# A nanobody against a TerB family tellurite resistance protein

## The starting design

The target is a TerB family tellurite resistance protein from Bacteroidaceae, or possibly one domain of it. The binder is a 113-residue nanobody, and both chains are numbered sequentially rather than by an antibody scheme.

Target sequence: MIFTGQELSAILKMAMAIAASDGHISSEETALMAIELMRFGVDEEKTKIISSKAANLDFAEACVTISKMTNEEKKYVTAYLGTIICADGKIEDSEIKTWALVTTICDLPKMSLREAIELMGKL

Starting nanobody: DVQLVESGGGLVQPGGSLRLSCAASESFFRISNYAWYRQGPGEQRELVAVIDFGGITYYADSVKGRFTISRDNAKNMVYLLMSNLRPEDTAVYYCNRIRYEPWGQGTQVTVSS

Structure prediction before any mutation:
Amino acid sequence: MIFTGQELSAILKMAMAIAASDGHISSEETALMAIELMRFGVDEEKTKIISSKAANLDFAEACVTISKMTNEEKKYVTAYLGTIICADGKIEDSEIKTWALVTTICDLPKMSLREAIELMGKL
Amino acid sequence: DVQLVESGGGLVQPGGSLRLSCAASESFFRISNYAWYRQGPGEQRELVAVIDFGGITYYADSVKGRFTISRDNAKNMVYLLMSNLRPEDTAVYYCNRIRYEPWGQGTQVTVSS
């Protein structure tokens, strides 16, 4: 599965929205976001550029970009965003609410956290 | 319960190398993300390196190019290979699953002439 730079920035914008819904992005979350970008072939240096673009991207533009993806790409995006809120033992209410909002606005398929983990394990 | 046992620390001269090991006693090792952290005297614990379930790695700027995190899914082991060690790398090193709150005992690394 291959995403464009614009698509990666949109996905990361939504990840930032979910991860920062309690007001802070941890060093662990920052690391995991960078790892995801590198999984899609982004050079380590370029992860900062895409992160900066995502931070400045309009939320509505990001939603439109995601809504135009294929159903297979949308399933991946929903699962990825869901795993961001999946913490062993502590899931924040604000993260759950933001994930639900993003899935609705971006026309993403619904799934449980269990389904998200299973899908990400296959990739 | 997740039990993480760190080992491999010791006294080493500047410029030297050490390999730290982390034994995880859990059935979900293959799908979990692990990290090494360190805590120097009087300092807060800081993230050193991360390895995800698929083997992709991330490093703190202070160790990039000198440290290598790796994993062995057959043995449920996570490793940190430390090269070109400096006195500022002196710390207790901890291995943990990402976002898991209980911490192990850690392993002491001392870099001194």

All structures and effects here come from computer prediction, and none is confirmed by experiment.

The nanobody lies along the target helix spanning S27 to R39. From CDR2, V50, I56 and Y58 cover a hydrophobic strip formed by the target's A31, A34, I35 and M38, while D52 makes a salt bridge to target R39. N33 in CDR1 rests on target L32. In CDR3, I98 touches target E28, and R99 and E101 pair with target E29 and K90. The framework contributes Y37, hydrogen-bonded to target E28, along with L47 against target S27 and K64 paired with target E44.

Each mutant is built on the working design, the best so far, and compared with it. Replacements always refer to the nanobody.

## The CDRs along the target helix

In S32K/N33Y/I98L, the old S32 has no lasting target contact, N33 touches target L32 and I98 touches target E28. In silico, affinity improves over the start, and this becomes the working design. The pose shifts: Y33 lies on target L32 and I35 and hydrogen-bonds to E36, while L98 meets target E28 and L32. K32 reaches the target's C-terminal M120 and G121 and hydrogen-bonds to the L123 backbone, despite the like charge of R39 nearby. Nanobody R99 also pairs with target E28. The longer CDR1 side chains plausibly broaden the interface, though no single replacement can take the credit.

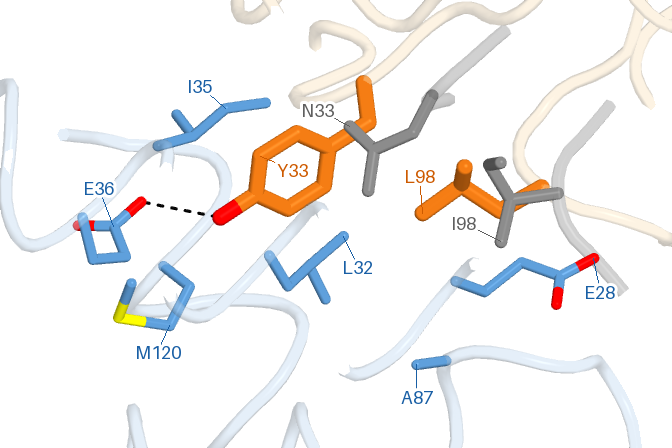
I98L and N33Y near target E28, L32, I35 and E36, with old side chains in gray, new ones in orange and target residues in blue. The close-ups each come from a single predicted structure, whose polar contacts are dashed; some don't hold up in repeat predictions, and the text doesn't count them.

V50M replaces a CDR2 valine that sits against target A31 and I35. The mutant is predicted to perform on par with the working design and is not kept. Methionine extends to target E28 and L32 as well, but nanobody L98 loses target L32 and K32 loses target G121, so gains and losses may cancel.

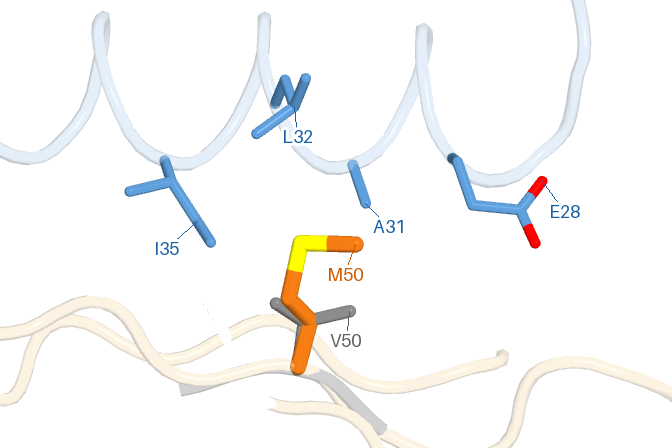
V50M beside target E28, A31, L32 and I35.

Y33V/I56F changes the tyrosine touching target L32, I35 and E36 and the isoleucine touching target I35, M38 and R39. Think of the pair as a predicted downgrade to binding. V33 has no consistent partner, F56 keeps target M38 and R39 but misses I35, and nanobody K32 leaves target M120 and G121. Poorer coverage of the helix is a likely cause, and either replacement could contribute.

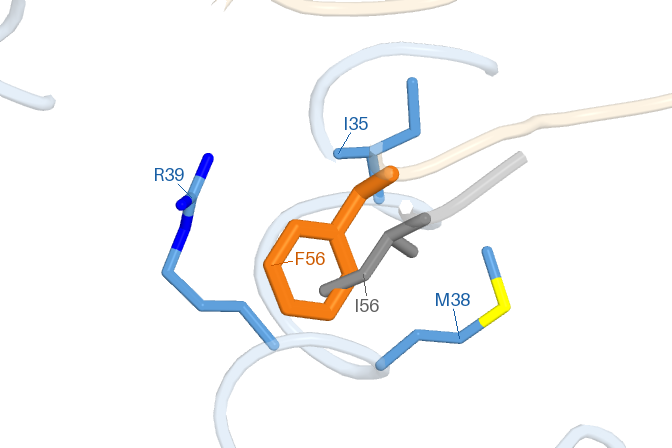
I56F beside target I35, M38 and R39.

Y33F/V50I removes the hydroxyl that bonds to target E36 and enlarges the valine on target A31 and I35. The modelled complex holds together far less tightly than the working design's. Both new residues keep their predecessors' hydrophobic contacts, and only the hydrogen bond disappears. That points toward the hydroxyl, although the branched isoleucine may also fit poorly.

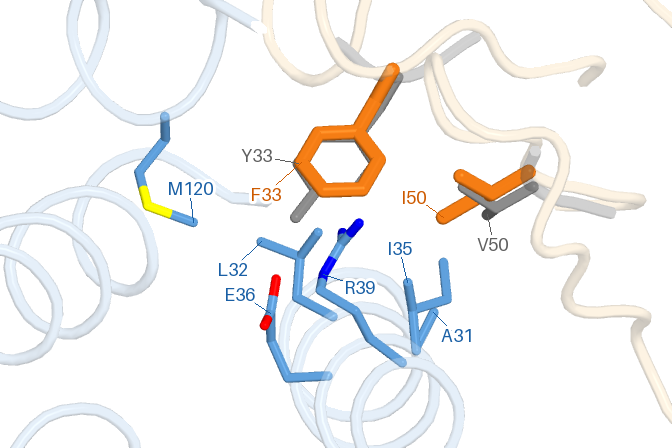
Y33F and V50I among target A31, L32, I35 and E36.

R30S/V50M/T57I alters R30, which lies against target G121 and K122 and hydrogen-bonds to their backbone, V50 on target A31 and I35, and T57, which grazes target I35 and M38. The nanobody is now expected to bind less readily. S30 makes no regular contact, M50 adds target E28, and I57 remains peripheral. Nanobody K32 also loses target M120 and G121, so a loosened hold on the C-terminal end may be responsible.

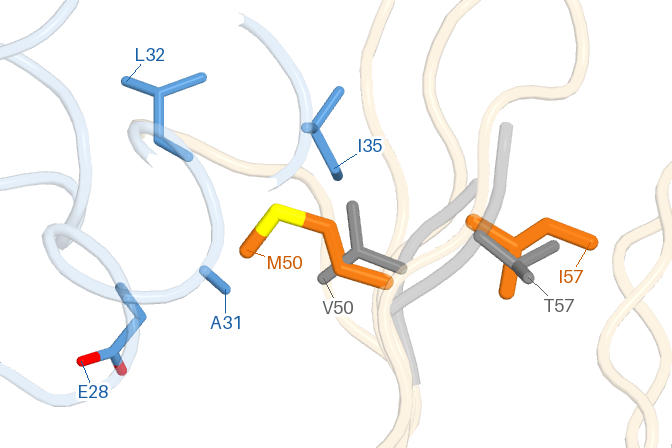
V50M and T57I with target E28, A31, L32 and I35.

## The C-terminal end and the charged contacts

R30S/R97T replaces the arginine bonded to the backbone of target G121 and K122, plus a CDR3 arginine with no stable target contact. Introducing the pair is predicted to raise binding, and it is carried forward. S30 only brushes target G121 and T97 stays off the target. The nanobody even gives up its K32 contact with target G121, its Y33 contact with I35 and its D52 salt bridge to R39. The contacts do not explain the gain, but the arginine at 30 is evidently dispensable here.

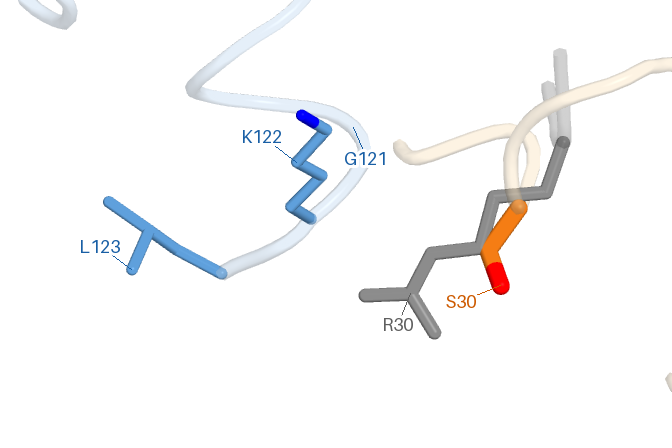
R30S beside target G121, K122 and L123.

D52N neutralizes an aspartate that touches target I35 and sits near the similarly charged E36. Computed affinity declines sharply relative to the working design. N52 still touches target I35, and removing an apparent repulsion ought to help, so the contacts offer no explanation. The negative charge may matter because target R39 is nearby, even without a persistent salt bridge.

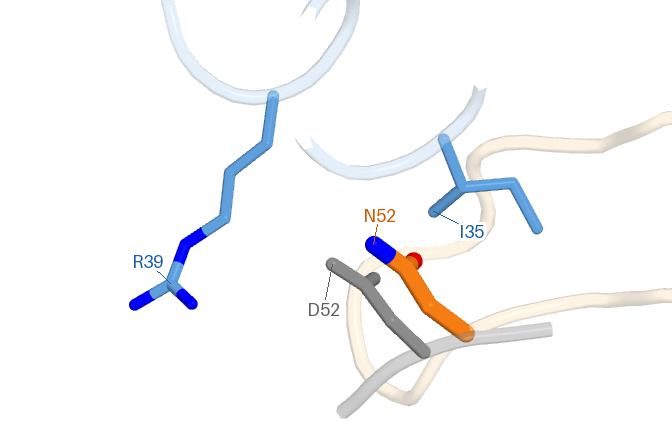
D52N beside target I35 and R39.

R99K changes a CDR3 arginine that now just skims target I117. Against the target, this mutant performs worse in the prediction. K99 makes fuller contact with target I117, but nanobody K32 loses target M120 and L123, and L98 loses target L32. The cost seems to arise indirectly, elsewhere in the interface.

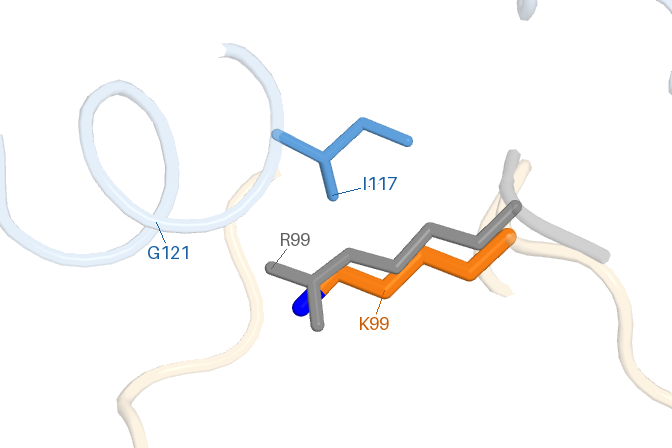
R99K beside target I117 and G121.

## The surface around target L32, I35 and R39

V50F puts an aromatic ring in place of the valine, which currently touches target I35. This counts as a major downgrade to predicted binding. The mutant cannot be placed reliably on the target, so its contacts are unknown. A rigid ring probably cannot fit a space that accommodates flexible methionine.

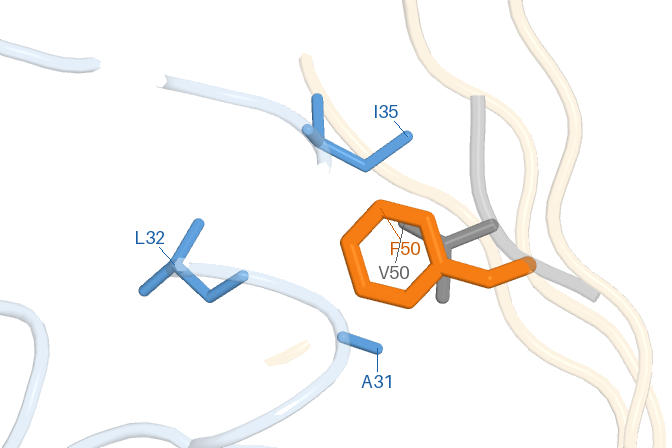
V50F with target A31, L32 and I35.

K32Q/I56V/Y58G changes the lysine on target M120 and L123, the isoleucine on target I35, M38 and R39, and the tyrosine on target A31, A34 and I35. The complex is predicted to be much less tight, and no trustworthy binding arrangement emerges. Shrinking both CDR2 residues presumably uncovers much of the hydrophobic strip, though the lysine's share cannot be separated out.

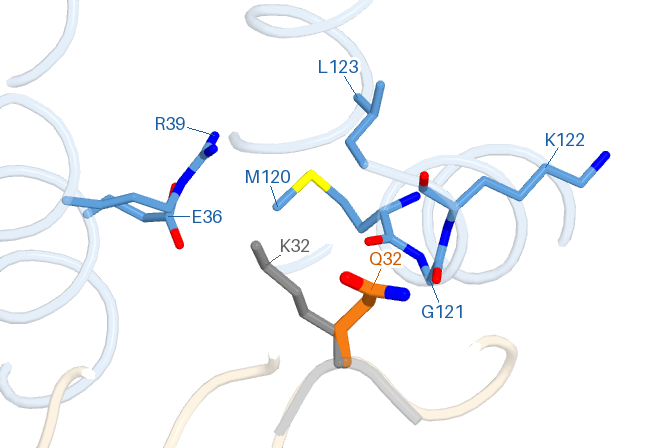
K32Q near target R39, M120, G121 and L123, with the mutant laid onto the earlier design's pose.

K32E/Y33V reverses the charge of the lysine that lies near target R39 and holds M120 and L123, and shortens the tyrosine on target L32 and E36. In the model, the nanobody now binds far less readily. E32 finds no lasting partner, although it could in principle pair with target R39, and V33 hardly reaches target L32. Nanobody I31, D52 and F53 gain contacts with target G121, R39 and M120 respectively, which apparently cannot make up for the CDR1 losses.

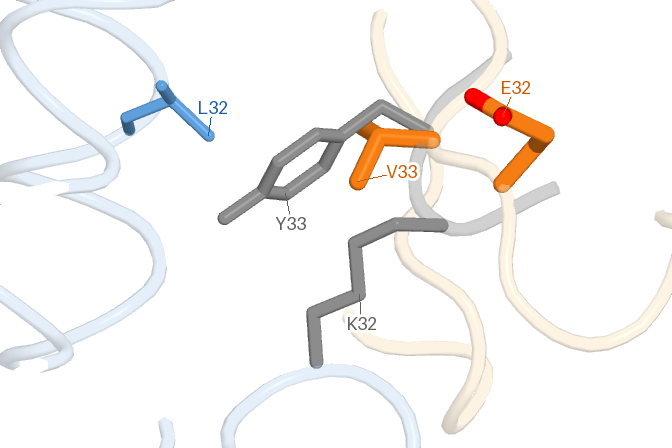
K32E and Y33V near target L32, with the old binder laid onto the new pose.

F29W/Y58H swaps the CDR1 phenylalanine touching target E118 and the tyrosine covering target A31, A34 and I35. These replacements are expected to lower binding substantially. W29 does not settle on the target, and nanobody K32 loses its bond to target L123. H58 keeps the tyrosine's neighbors, but its smaller, more polar ring may suit them less well. Either change could account for the drop.

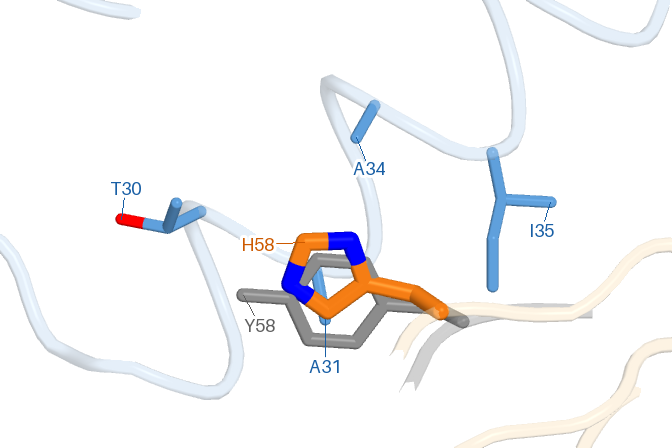
Y58H beside target T30, A31, A34 and I35.

Y33W/I56R replaces the tyrosine on target L32 and E36 and the isoleucine on target I35, M38 and R39. In silico, affinity falls well below that of the working design. W33 keeps target L32 but lacks the bond to E36. R56 loses target I35 and brings a positive charge up to R39, and nanobody K32 releases target L123. Lost hydrogen bonds and charge repulsion are both plausible causes.

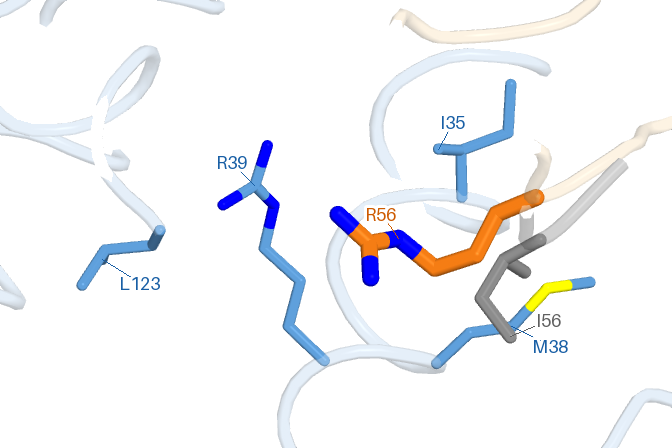
I56R with target I35, M38, R39 and L123.

L98I restores the starting residue where leucine touches target L32. The mutant is predicted to perform worse than the working design. Yet I98 touches target E28 and A87 as well as L32, nanobody Y33 regains target I35, and D52 pairs with target R39 again. These additions do not explain the decline. Isoleucine's branch next to the backbone may suit the loop less well.

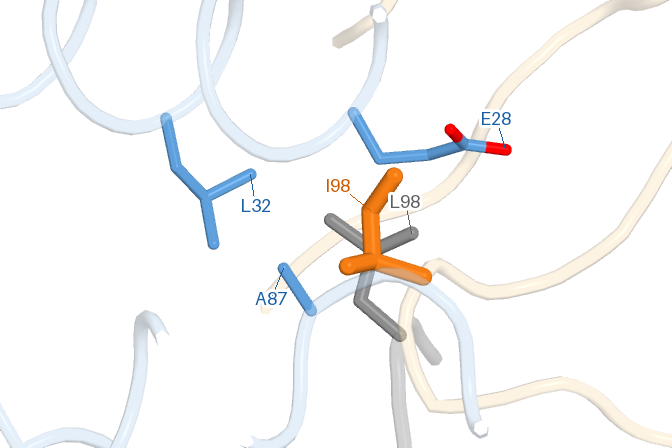
L98I beside target E28, L32 and A87.

D52N/I56L changes the aspartate by target I35 and E36 together with the isoleucine on target I35, M38 and R39. Think of this as a large predicted setback for binding. N52 keeps target I35 while L56 loses it, and nanobody K32 comes away from target M120 and L123. Since D52N alone is already very costly, the leucine's own effect is unclear.

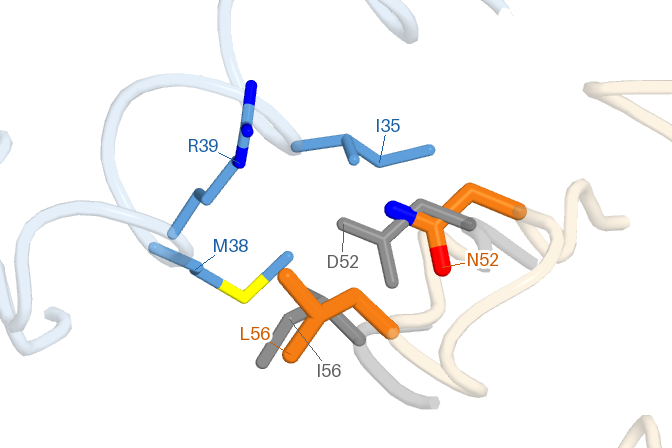
I56L and D52N beside target I35, M38 and R39.

Y33G removes the whole side chain that rests on target L32 and bonds to E36. The computed complex is far weaker, with no dependable placement of the nanobody. This single replacement supports the idea that Y33 is an anchor, although glycine may also make CDR1 more flexible.

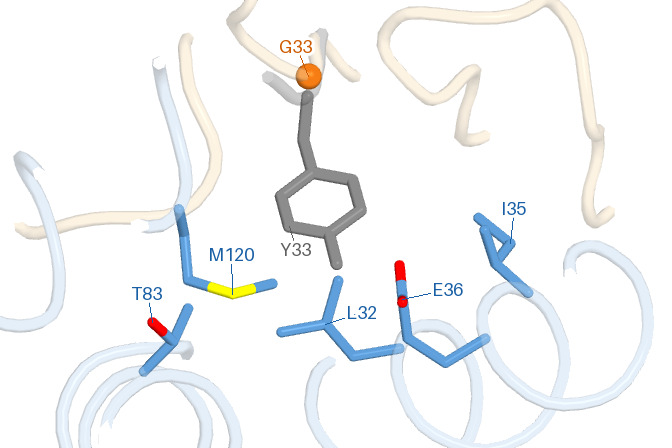
Y33G near target L32, I35 and E36, with the mutant laid onto the earlier design's pose.

## CDR2, CDR3 and the loop at target A87

V50M returns, this time on the background containing R30S/R97T, where the valine touches target I35. The nanobody is now predicted to bind more readily, and the mutant becomes the working design. M50 covers target A31 as well as I35, and nanobody Y100 gains a hydrogen bond to the target's A87 backbone. Meanwhile, Y37 loses its bond to target E28 and L98 leaves target L32. Methionine may refill space over A31 that valine no longer reaches, which would explain why it made no clear difference earlier.

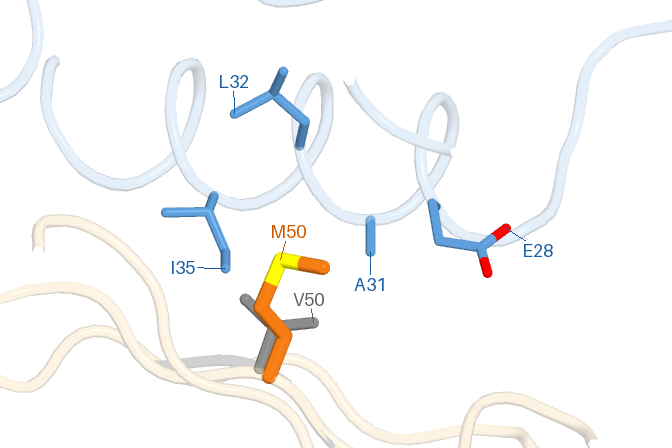
V50M with target E28, A31, L32 and I35.

D52W exchanges the aspartate beside target I35 and E36 for a bulky ring system. Introducing it is expected to lower binding greatly, and the model finds no convincing way to seat the mutant. Like asparagine, tryptophan removes the negative charge, and it probably crowds the helix too.

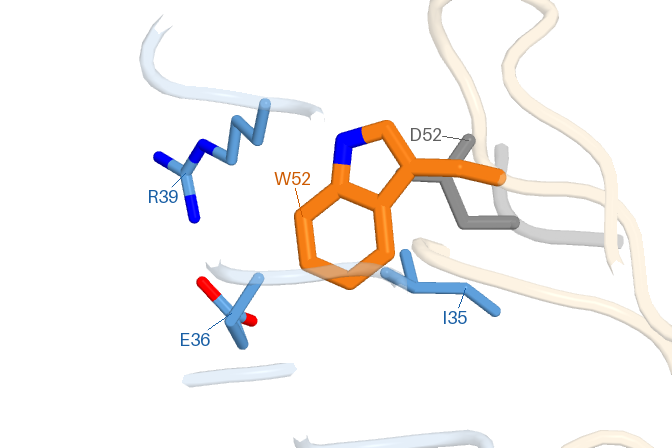
D52W with target I35, E36 and R39.

Y100W replaces the CDR3 tyrosine that lies along target A87, D88 and G89 and bonds to the A87 backbone. Computed affinity is on par with the working design, which stays as it is. W100 retains only target G89, while nanobody Y37 recovers its hydrogen bond to target E28. The recovered bond may offset the loss, or this loop contact may contribute little.

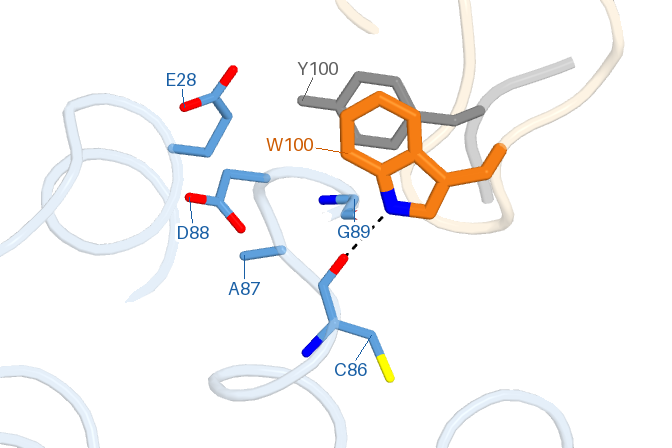
Y100W near target E28, A87, D88 and G89.

## The final design and what the target favors

The best design overall carries R30S/S32K/N33Y/V50M/R97T/I98L. It is predicted to bind far better than the start, and its interface is modelled with confidence.

Final sequence: DVQLVESGGGLVQPGGSLRLSCAASESFFSIKYYAWYRQGPGEQRELVAMIDFGGITYYADSVKGRFTISRDNAKNMVYLLMSNLRPEDTAVYYCNTLRYEPWGQGTQVTVSS

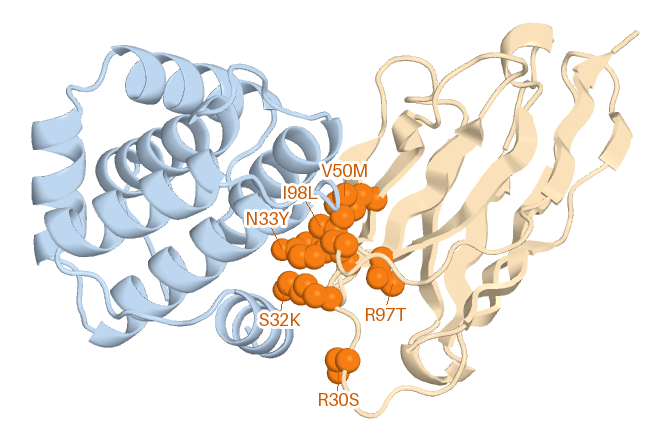
The whole final complex, with the target in pale blue, the nanobody in pale orange and side chains that differ from the start as orange spheres.

The predictions favor close hydrophobic coverage of the target helix from A31 to M38. On the nanobody, that means flexible methionine at 50 in the final background, isoleucine at 56 and tyrosine at 58, although 56 and 58 are only ever changed alongside other positions. Position 33 favors tyrosine, whose ring covers target L32 while its hydroxyl reaches E36. Position 52 favors a small, negatively charged aspartate despite the neighboring target E36.

Around this core, the favored nanobody residues are lysine at 32, reaching the target's C-terminal end, and leucine at 98 and arginine at 99 in CDR3. Position 100 accepts either tyrosine or tryptophan, and the arginines at 30 and 97 are better replaced, at least as a pair.

The predictions argue against bulky rings at 50 or 52, neutralizing D52, shrinking Y33 or losing its hydroxyl and, less certainly, placing a positive charge at 56 next to target R39. Extra contacts alone do not guarantee better predicted binding, and a replacement that is neutral on one background can help on another.